A histidine near the start of the target, a bacterial dehydrogenase, offers a hydrogen bond amid a largely hydrophobic surface of helices. The starting design, a minibinder of 74 residues, meets it with the backbone at the end of its first helix. Every structure and effect on binding described here comes from structure prediction, so each is presumably a reasonable guess and none is a measurement.

Target sequence: MAGTLAQAADVELAVAHAKLFVGPFKLQAPPYGSLYLESQKRLMGDSTMEVLRMYQRAGLDLSSDFLDAPDHIAAELEFMYFLIARELQALRTGDREKAFGYLEMQREFHEKYLRPWIEPFVDRIRTASEHEFYTLLAMSLSTFIAKTPVPGTLPERADTLGTKYGAKNRA

Starting binder sequence: MKEKKLKMYNFLKEKFQNPFTKEEWEELKKKDPFLKGFYISPSSSHLIDKKLGEPEYKYFSGDPIEFLKNFLKQ

Predicted starting complex, target first:
Amino acid sequence: MAGTLAQAADVELAVAHAKLFVGPFKLQAPPYGSLYLESQKRLMGDSTMEVLRMYQRAGLDLSSDFLDAPDHIAAELEFMYFLIARELQALRTGDREKAFGYLEMQREFHEKYLRPWIEPFVDRIRTASEHEFYTLLAMSLSTFIAKTPVPGTLPERADTLGTKYGAKNRA
Amino acid sequence: MKEKKLKMYNFLKEKFQNPFTKEEWEELKKKDPFLKGFYISPSSSHLIDKKLGEPEYKYFSGDPIEFLKNFLKQ
Repeated sequence: MAGTLAQAADVELAVAHAKLFVGPFKLQAPPYGSLYLESQKRLMGDSTMEVLRMYQRAGLDLSSDFLDAPDHIAAELEFMYFLIARELQALRTGDREKAFGYLEMQREFHEKYLRPWIEPFVDRIRTASEHEFYTLLAMSLSTFIAKTPVPGTLPERADTLGTKYGAKNRA
Repeated sequence: MKEKKLKMYNFLKEKFQNPFTKEEWEELKKKDPFLKGFYISPSSSHLIDKKLGEPEYKYFSGDPIEFLKNFLKQ
């Protein structure tokens, strides 16, 4: 019976996820920046194109496997991860000029294309969701983005959080 | 401390994009008709090419609710 209960909880989580972010009905909290940033609140707006240009400036091309709009929350979070990883890689090779370029992109992206829509997005999740996990997830996103500014200066040395060149989690 | 930032970005990305594997979604779709029409491989949408030697995020293990509660206490 414990396994059946766990499976029921998994179904409830999956249904909550689909209702919030996936569809096919009207999404309770559409996870796309342009729906919150644009005065017309539409997909694939000017802000979406600006996000795509930021990816291209960083050397990323969207692959044929990329099935969502460029300003989906998950893509934007992955981009922040990418920029930090590239900054650290550049610091490890002694290329502080390149590292600073990635830091500047982090600041620009965070301030223009991520942070400004997080609160209305989080508000939608908290209003719609009855599942504790998504309430906690939304609060954590808000807290993390609001309370984690991008630094103005490079660190003296690269941070070595399990991210040595090509390293994988060894556990 | 950039290592804590990286861990949190990976966790949030993982949980907002797709909380289950493709195999898990197929099993869940059998159990609930609401899910039948929705699953469109969102787990395959990535910006980062792991083959280029980029750092790989560690898949989260453990209780995600406890992880979030601990984060929010700080």

The histidine is the target's His17. The binder's first and fourth helices lie against the target's helices, its second and third cover the region around target Ala14, and a short strand runs beside target Leu60. Each design is made from, and compared with, the best so far, called the parent.

With methionine in place of the binder's Ser41, the design ranks level with the parent. The loop serine only grazes target Leu67, whereas methionine reaches Phe66, Asp68 and His72. This wider reach brings no predicted benefit, and serine stays.

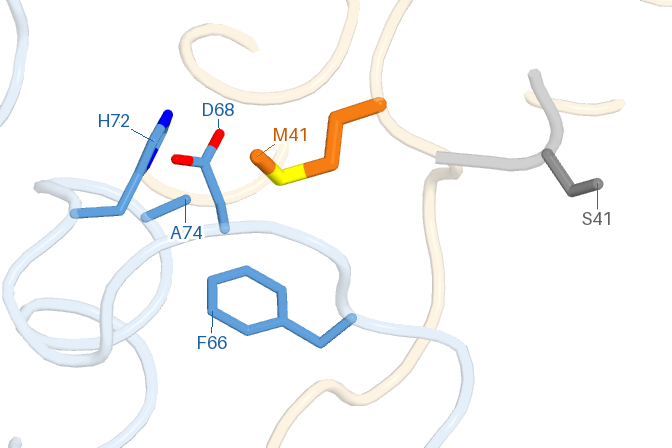
Methionine in place of Ser41 near target Phe66, Asp68 and His72, with the two binders overlaid, the old side chain gray, the new one orange and target residues blue. Throughout, dashed lines are the polar contacts of just the one model drawn; only those that persist from model to model count as bonds in the text.

Valine in place of Glu3, methionine in place of Pro55 and asparagine in place of Glu56 together leave the prediction about unchanged. Binder positions 3 and 56 make no lasting contact before or after. Met55 extends from its loop to target Tyr81, Phe82 and Ala85, a chemically suitable patch, but the set is not kept.

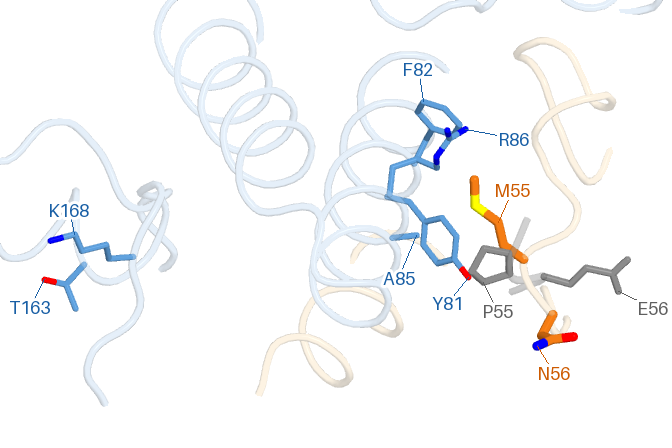
Methionine in place of Pro55 and asparagine in place of Glu56, near target Tyr81, Phe82, Ala85 and Arg86.

Glutamine in place of Met8 is disfavored by the calculation. Both side chains lie against target Phe144 from the binder's first helix, but a polar amide is probably a poorer partner for that ring than a thioether. The salt bridge from binder Lys69 to target Glu132 also disappears.

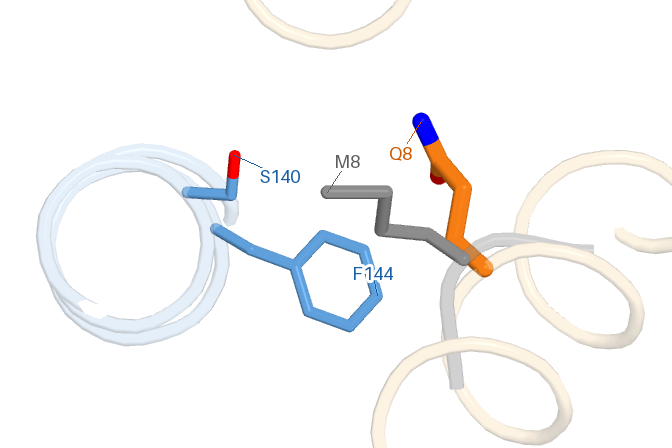
Glutamine in place of Met8, beside target Ser140 and Phe144.

Proline in place of Lys58 scores neither above nor below the parent. The lysine, in a binder loop, has no regular partner, and proline only brushes target Tyr81. The position seems peripheral, and the parent stands.

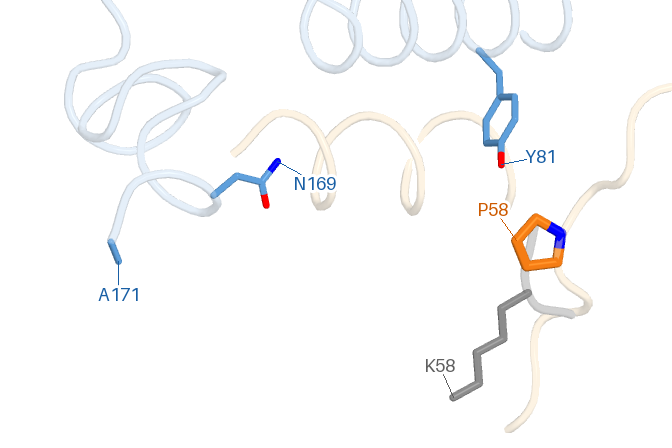
Proline in place of Lys58, near target Tyr81, Asn169 and Ala171.

Tyrosine in place of Phe16, phenylalanine in place of Leu35 and methionine in place of Phe71 come out far behind in the prediction. No reliable complex emerges. In the parent, binder Phe16 fills a pocket of target Phe21, Ile73, Phe121, Ile125, Leu137 and Leu141, while Leu35 covers target Ala14 and Val15, and Phe71 meets target Ser140, Thr143 and Phe144. Burying a hydroxyl in that oily pocket could be costly, but the three mutations cannot be judged separately.

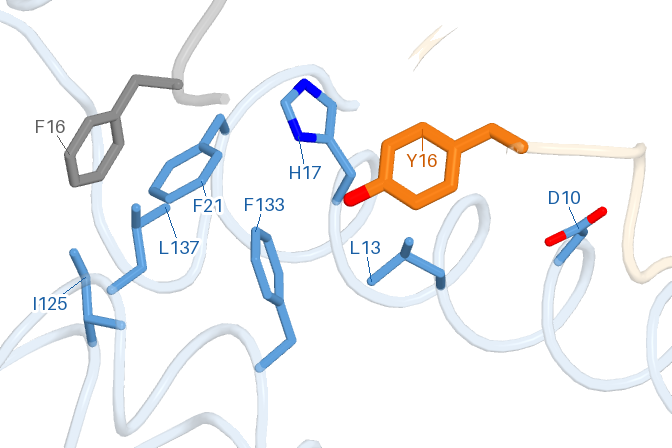
Tyrosine in place of Phe16, overlaid on the parent's pose near target His17, Phe21, Ile125 and Leu137.

A design with phenylalanine in place of Tyr9, serine in place of Asn10 and aspartate in place of Lys13 ranks far worse. Its placement on the target is too uncertain to give contacts. In the parent's first helix, Tyr9 lies among target Leu77, Met80, Tyr81, Ile84 and Phe144, Asn10 touches target Tyr81, and Lys13 meets target Ala74 and Glu78. Repulsion between the new aspartate and Glu78 is one plausible cause, though it is not isolated.

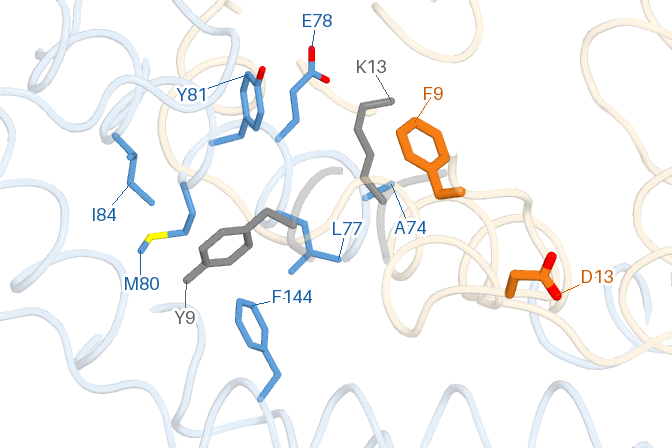
Phenylalanine in place of Tyr9 and aspartate in place of Lys13, overlaid on the parent's pose near target Leu77, Glu78, Tyr81 and Phe144.

Valine in place of Tyr9, on its own, is expected neither to help nor to hurt. It retains target Leu77, Tyr81 and Phe144 while giving up Met80 and Ile84. A small hydrophobic group apparently suffices, which suggests that losing the hydroxyl is not the main problem in the preceding design. Tyrosine remains in the parent.

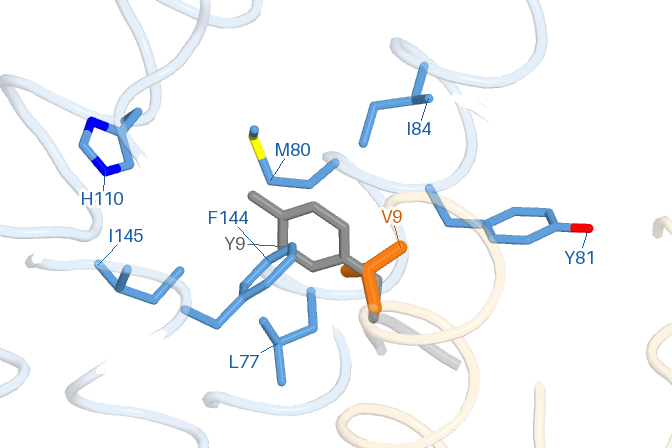
Valine in place of Tyr9, among target Leu77, Met80, Tyr81, Ile84 and Phe144.

Tryptophan in place of Phe16, isoleucine in place of Pro64 and tryptophan in place of Leu72 are strongly disfavored as a set. The calculation finds no trustworthy binding arrangement. In the parent, Pro64 and Leu72 of the fourth helix rest on target Phe133 and Met139, respectively. Tryptophan may overfill the pocket around binder position 16, although either change in the fourth helix could also be responsible.

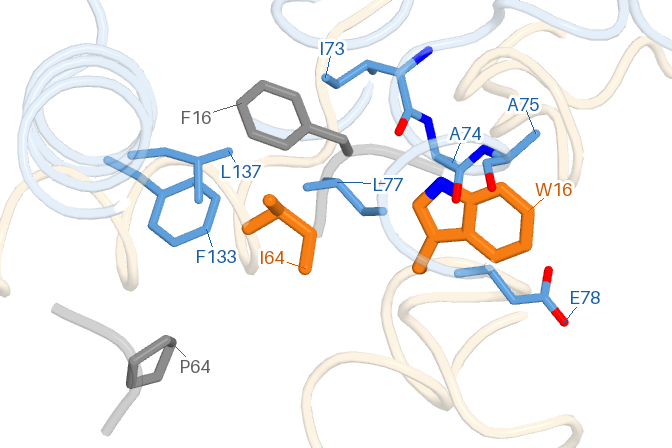
Tryptophan in place of Phe16 and isoleucine in place of Pro64, overlaid on the parent's pose near target Ile73, Leu77, Phe133 and Leu137.

Valine in place of Pro19 scores far below the parent. The proline sits just past the binder's first helix, against target His17, and with valine the complex is no longer predicted with confidence. So large an effect from a small contact suggests that proline's rigid backbone shapes this loop.

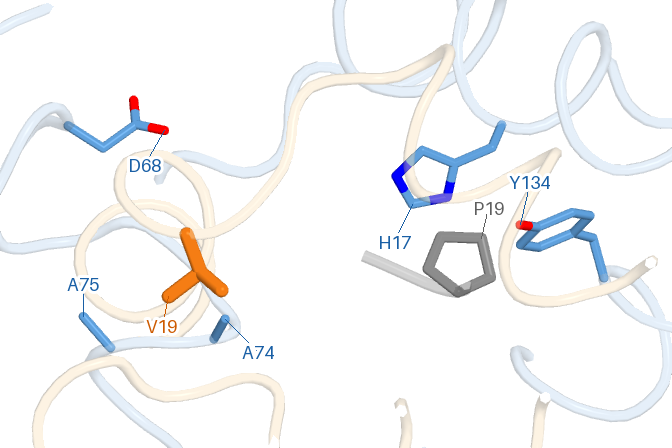
Valine in place of Pro19, overlaid on the parent's pose near target His17, Asp68 and Tyr134.

Leucine in place of Phe16 comes out ahead in the prediction. It still meets target Phe21, Ile73, Phe121, Leu137 and Leu141, though it falls short of Ile125. Along the same binder helix, Tyr9 gains target Ile145 and Phe11 gains target Phe133. A smaller, equally nonpolar side chain may let the helix seat more comfortably, a reading consistent with the earlier tyrosine and tryptophan designs. This design becomes the parent.

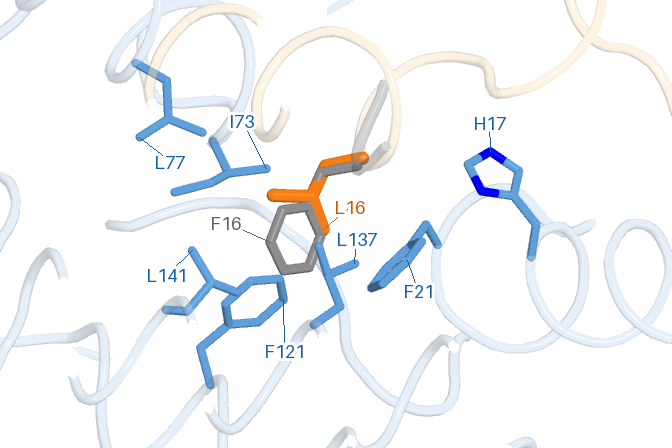
Leucine in place of Phe16, among target Phe21, Ile73, Phe121, Leu137 and Leu141.

Tyrosine in place of Ile40 ranks worse than the new parent. The loop isoleucine only skims target Val22, and tyrosine finds no stable partner. Nearby, binder Phe34 loses target Val15 and Phe25, so the bulkier ring may disturb the third helix indirectly.

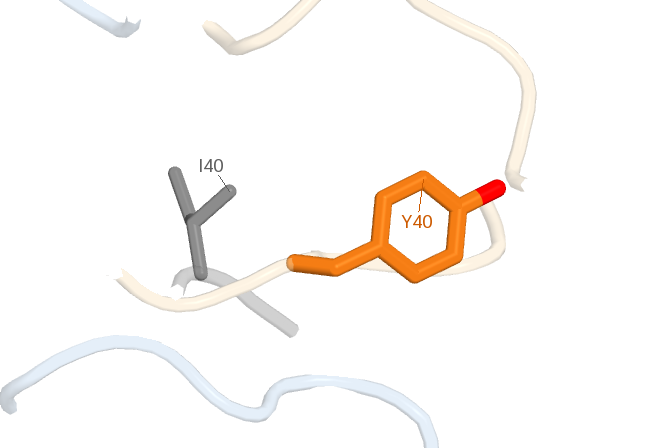
Tyrosine in place of Ile40, with the parent overlaid on the new pose and no target residue close enough to draw.

Together, tyrosine in place of Phe20, isoleucine in place of Leu47 and methionine in place of Phe71 are expected to hurt. Binder Tyr20 keeps target Ala14 but loses Asp10 and Leu13. In the strand, Ile47 preserves the backbone hydrogen bond to target Glu78 and trades target Leu62 for Phe82. Met71 retains only target Phe144, which binder Tyr9 and Leu12 no longer reach. Thinner packing may explain the result, but no single mutation can be blamed.

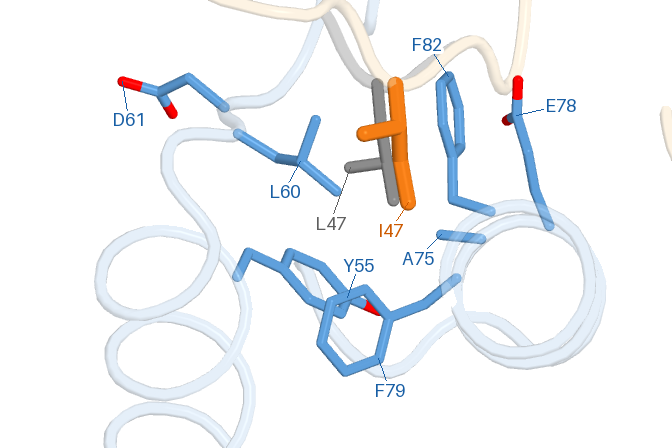
Isoleucine in place of Leu47, beside target Tyr55, Leu60, Glu78, Phe79 and Phe82.

The calculation disfavors arginine in place of Asn10. Either residue touches target Tyr81 from the first helix, and the added charge forms no salt bridge. Contacts shift around the binder's Ser45 and His46, but they offer no clear explanation.

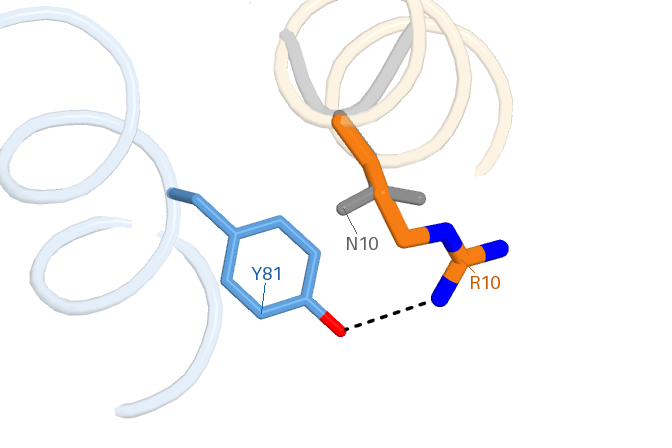
Arginine in place of Asn10, beside target Tyr81.

Alanine in place of Pro19 falls far behind in the prediction. Proline touches target Leu13 and His17 in this parent, whereas alanine holds neither, the binder shifts, and its Phe20 loses target Asp10. Since valine is also strongly disfavored here, the loop probably depends on the proline ring itself.

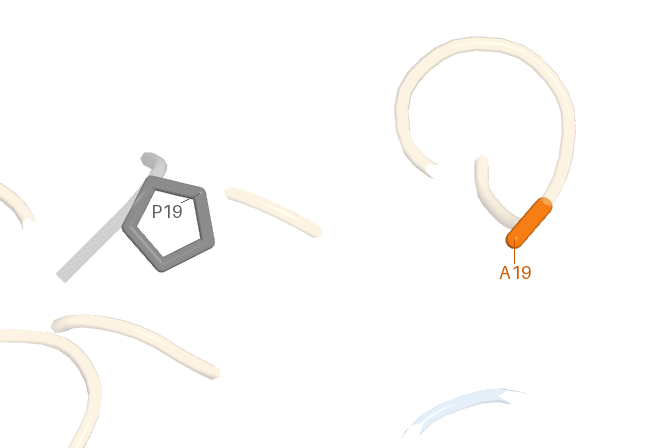
Alanine in place of Pro19, with the parent overlaid on the new pose and no target residue near enough to show.

With lysine in place of Leu6, the design scores below the parent. Lysine reaches the same target residues from the first helix, Tyr81, Ile84 and Ala85. The likely difference is chemical, since it brings a charged tip to a nonpolar patch that suits leucine.

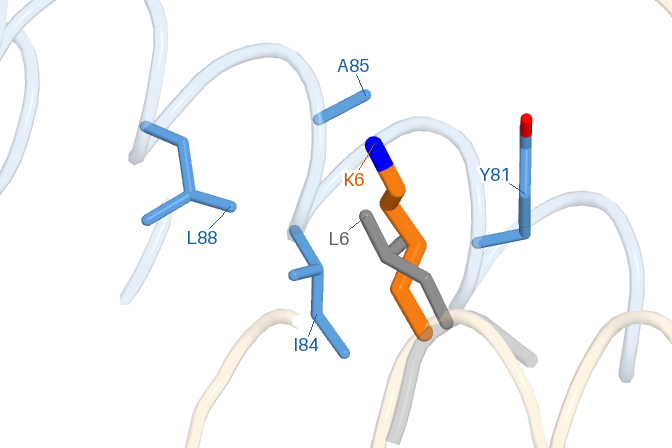
Lysine in place of Leu6, against target Tyr81, Ile84, Ala85 and Leu88.

Lysine in place of His46, arginine in place of Asp49 and lysine in place of Pro55 rank much worse. In the parent, His46 hydrogen-bonds to the backbone of target Ser63, Asp49 lies against target Leu60, and Pro55 touches target Tyr81, Phe82 and Ala85. All of these contacts vanish as the binder moves, leaving Lys46 and Arg49 only glancing contact with target Asp65 and Glu78, respectively. The added positive charge may unsettle the strand region, particularly with target Arg86 nearby, though the individual effects are unknown.

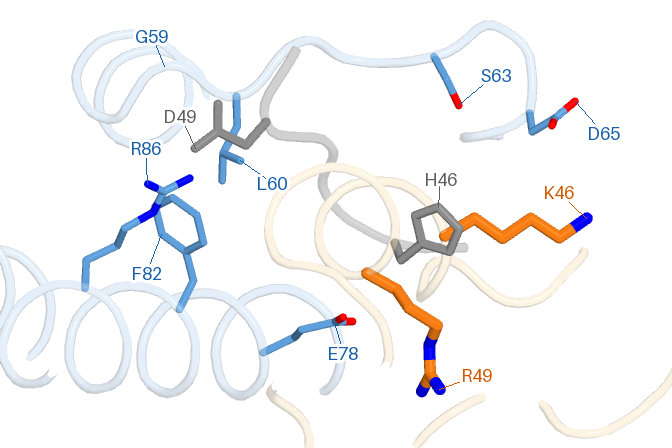
Lysine in place of His46 and arginine in place of Asp49, near target Leu60, Ser63, Asp65, Glu78 and Arg86.

Histidine in place of Ile65 is expected to hurt binding. On the fourth helix it keeps target Phe133 and Leu136 but loses Glu132, and the salt bridge from binder Lys69 to that glutamate breaks. A polar ring probably fits this hydrophobic edge less well than isoleucine.

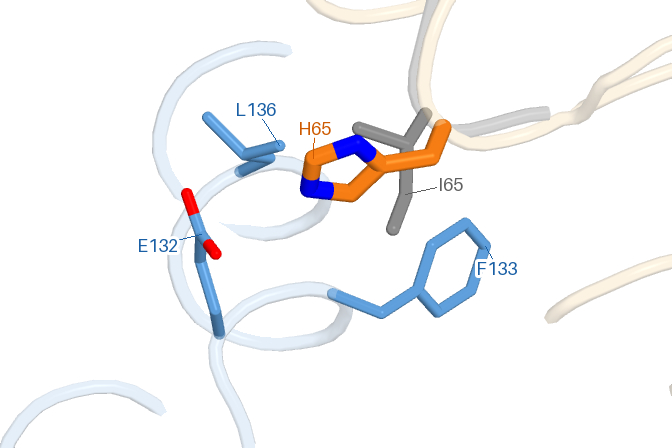
Histidine in place of Ile65, beside target Glu132, Phe133 and Leu136.

Phenylalanine in place of Gln17, isoleucine in place of Phe38 and valine in place of Ile48 are favored by the calculation. Binder Phe17 preserves the backbone hydrogen bond to target His17 and the contact with Ala74, and adds the rings of target Phe66 and His72. Ile38 reaches target Ala18, where the parent's phenylalanine has no lasting contact. Val48 maintains the backbone pairing with target Asp61 and the contact with Ser63. Binder Lys13 also gains a salt bridge to target Glu78. The new aromatic packing is an attractive explanation, but the credit belongs to the three together, and all are kept.

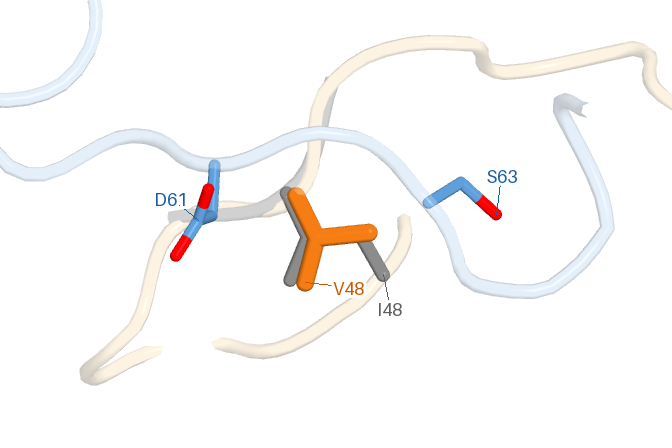
Valine in place of Ile48, beside target Asp61 and Ser63.

This design is the best overall. It carries Leu16, Phe17, Ile38 and Val48, ranks far better than the starting binder, and has a confidently predicted interface.

Final binder sequence: MKEKKLKMYNFLKEKLFNPFTKEEWEELKKKDPFLKGIYISPSSSHLVDKKLGEPEYKYFSGDPIEFLKNFLKQ

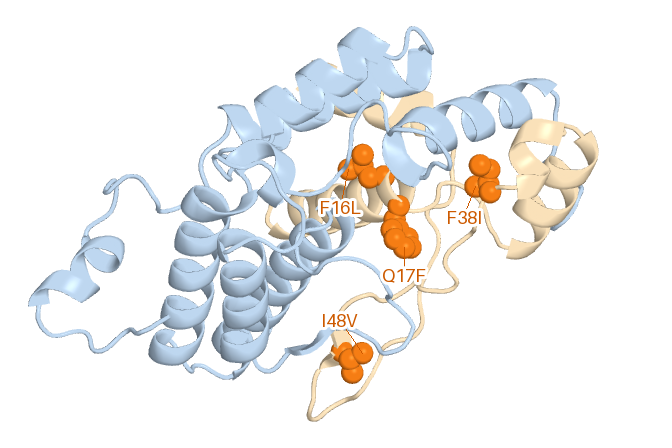
The whole final complex, with the target pale blue, the binder pale orange and side chains that differ from the start as orange spheres.

For this target, the predictions favor a first helix with a well-fitted hydrophobic face. Binder position 6 prefers leucine against target Tyr81 and Ile84, position 8 prefers methionine against target Phe144, and position 9 accepts tyrosine or valine. At position 16, leucine is favored over phenylalanine in the pocket lined by target Phe21 and Phe121. Binder Lys13 complements target Glu78, and Pro19 appears necessary beside target His17. Phe17, Ile38 and Val48 are supported as a group.

The predicted interface also rests on the binder's strand, with backbone bonds from His46 to target Ser63 and Val48 to target Asp61, Leu47 against target Tyr55 and Phe79, and Asp49 paired with target Arg86. On the fourth helix, the favored design keeps nonpolar Ile65 and Leu68 against target Phe133 and Leu136, Phe71 against target Phe144, and Lys69 opposite target Glu132.

The predictions argue against polar or charged replacements at binder positions 6, 8 and 65, arginine at 10, tyrosine at 40 and loss of Pro19. Less certainly, they discourage larger rings at 16, an acid at 13 and added positive charge around the strand. Extra contacts from methionine at loop positions 41 and 55 bring no computed gain, so the fit and chemistry of the central side chains appear to matter more than added reach at the edges.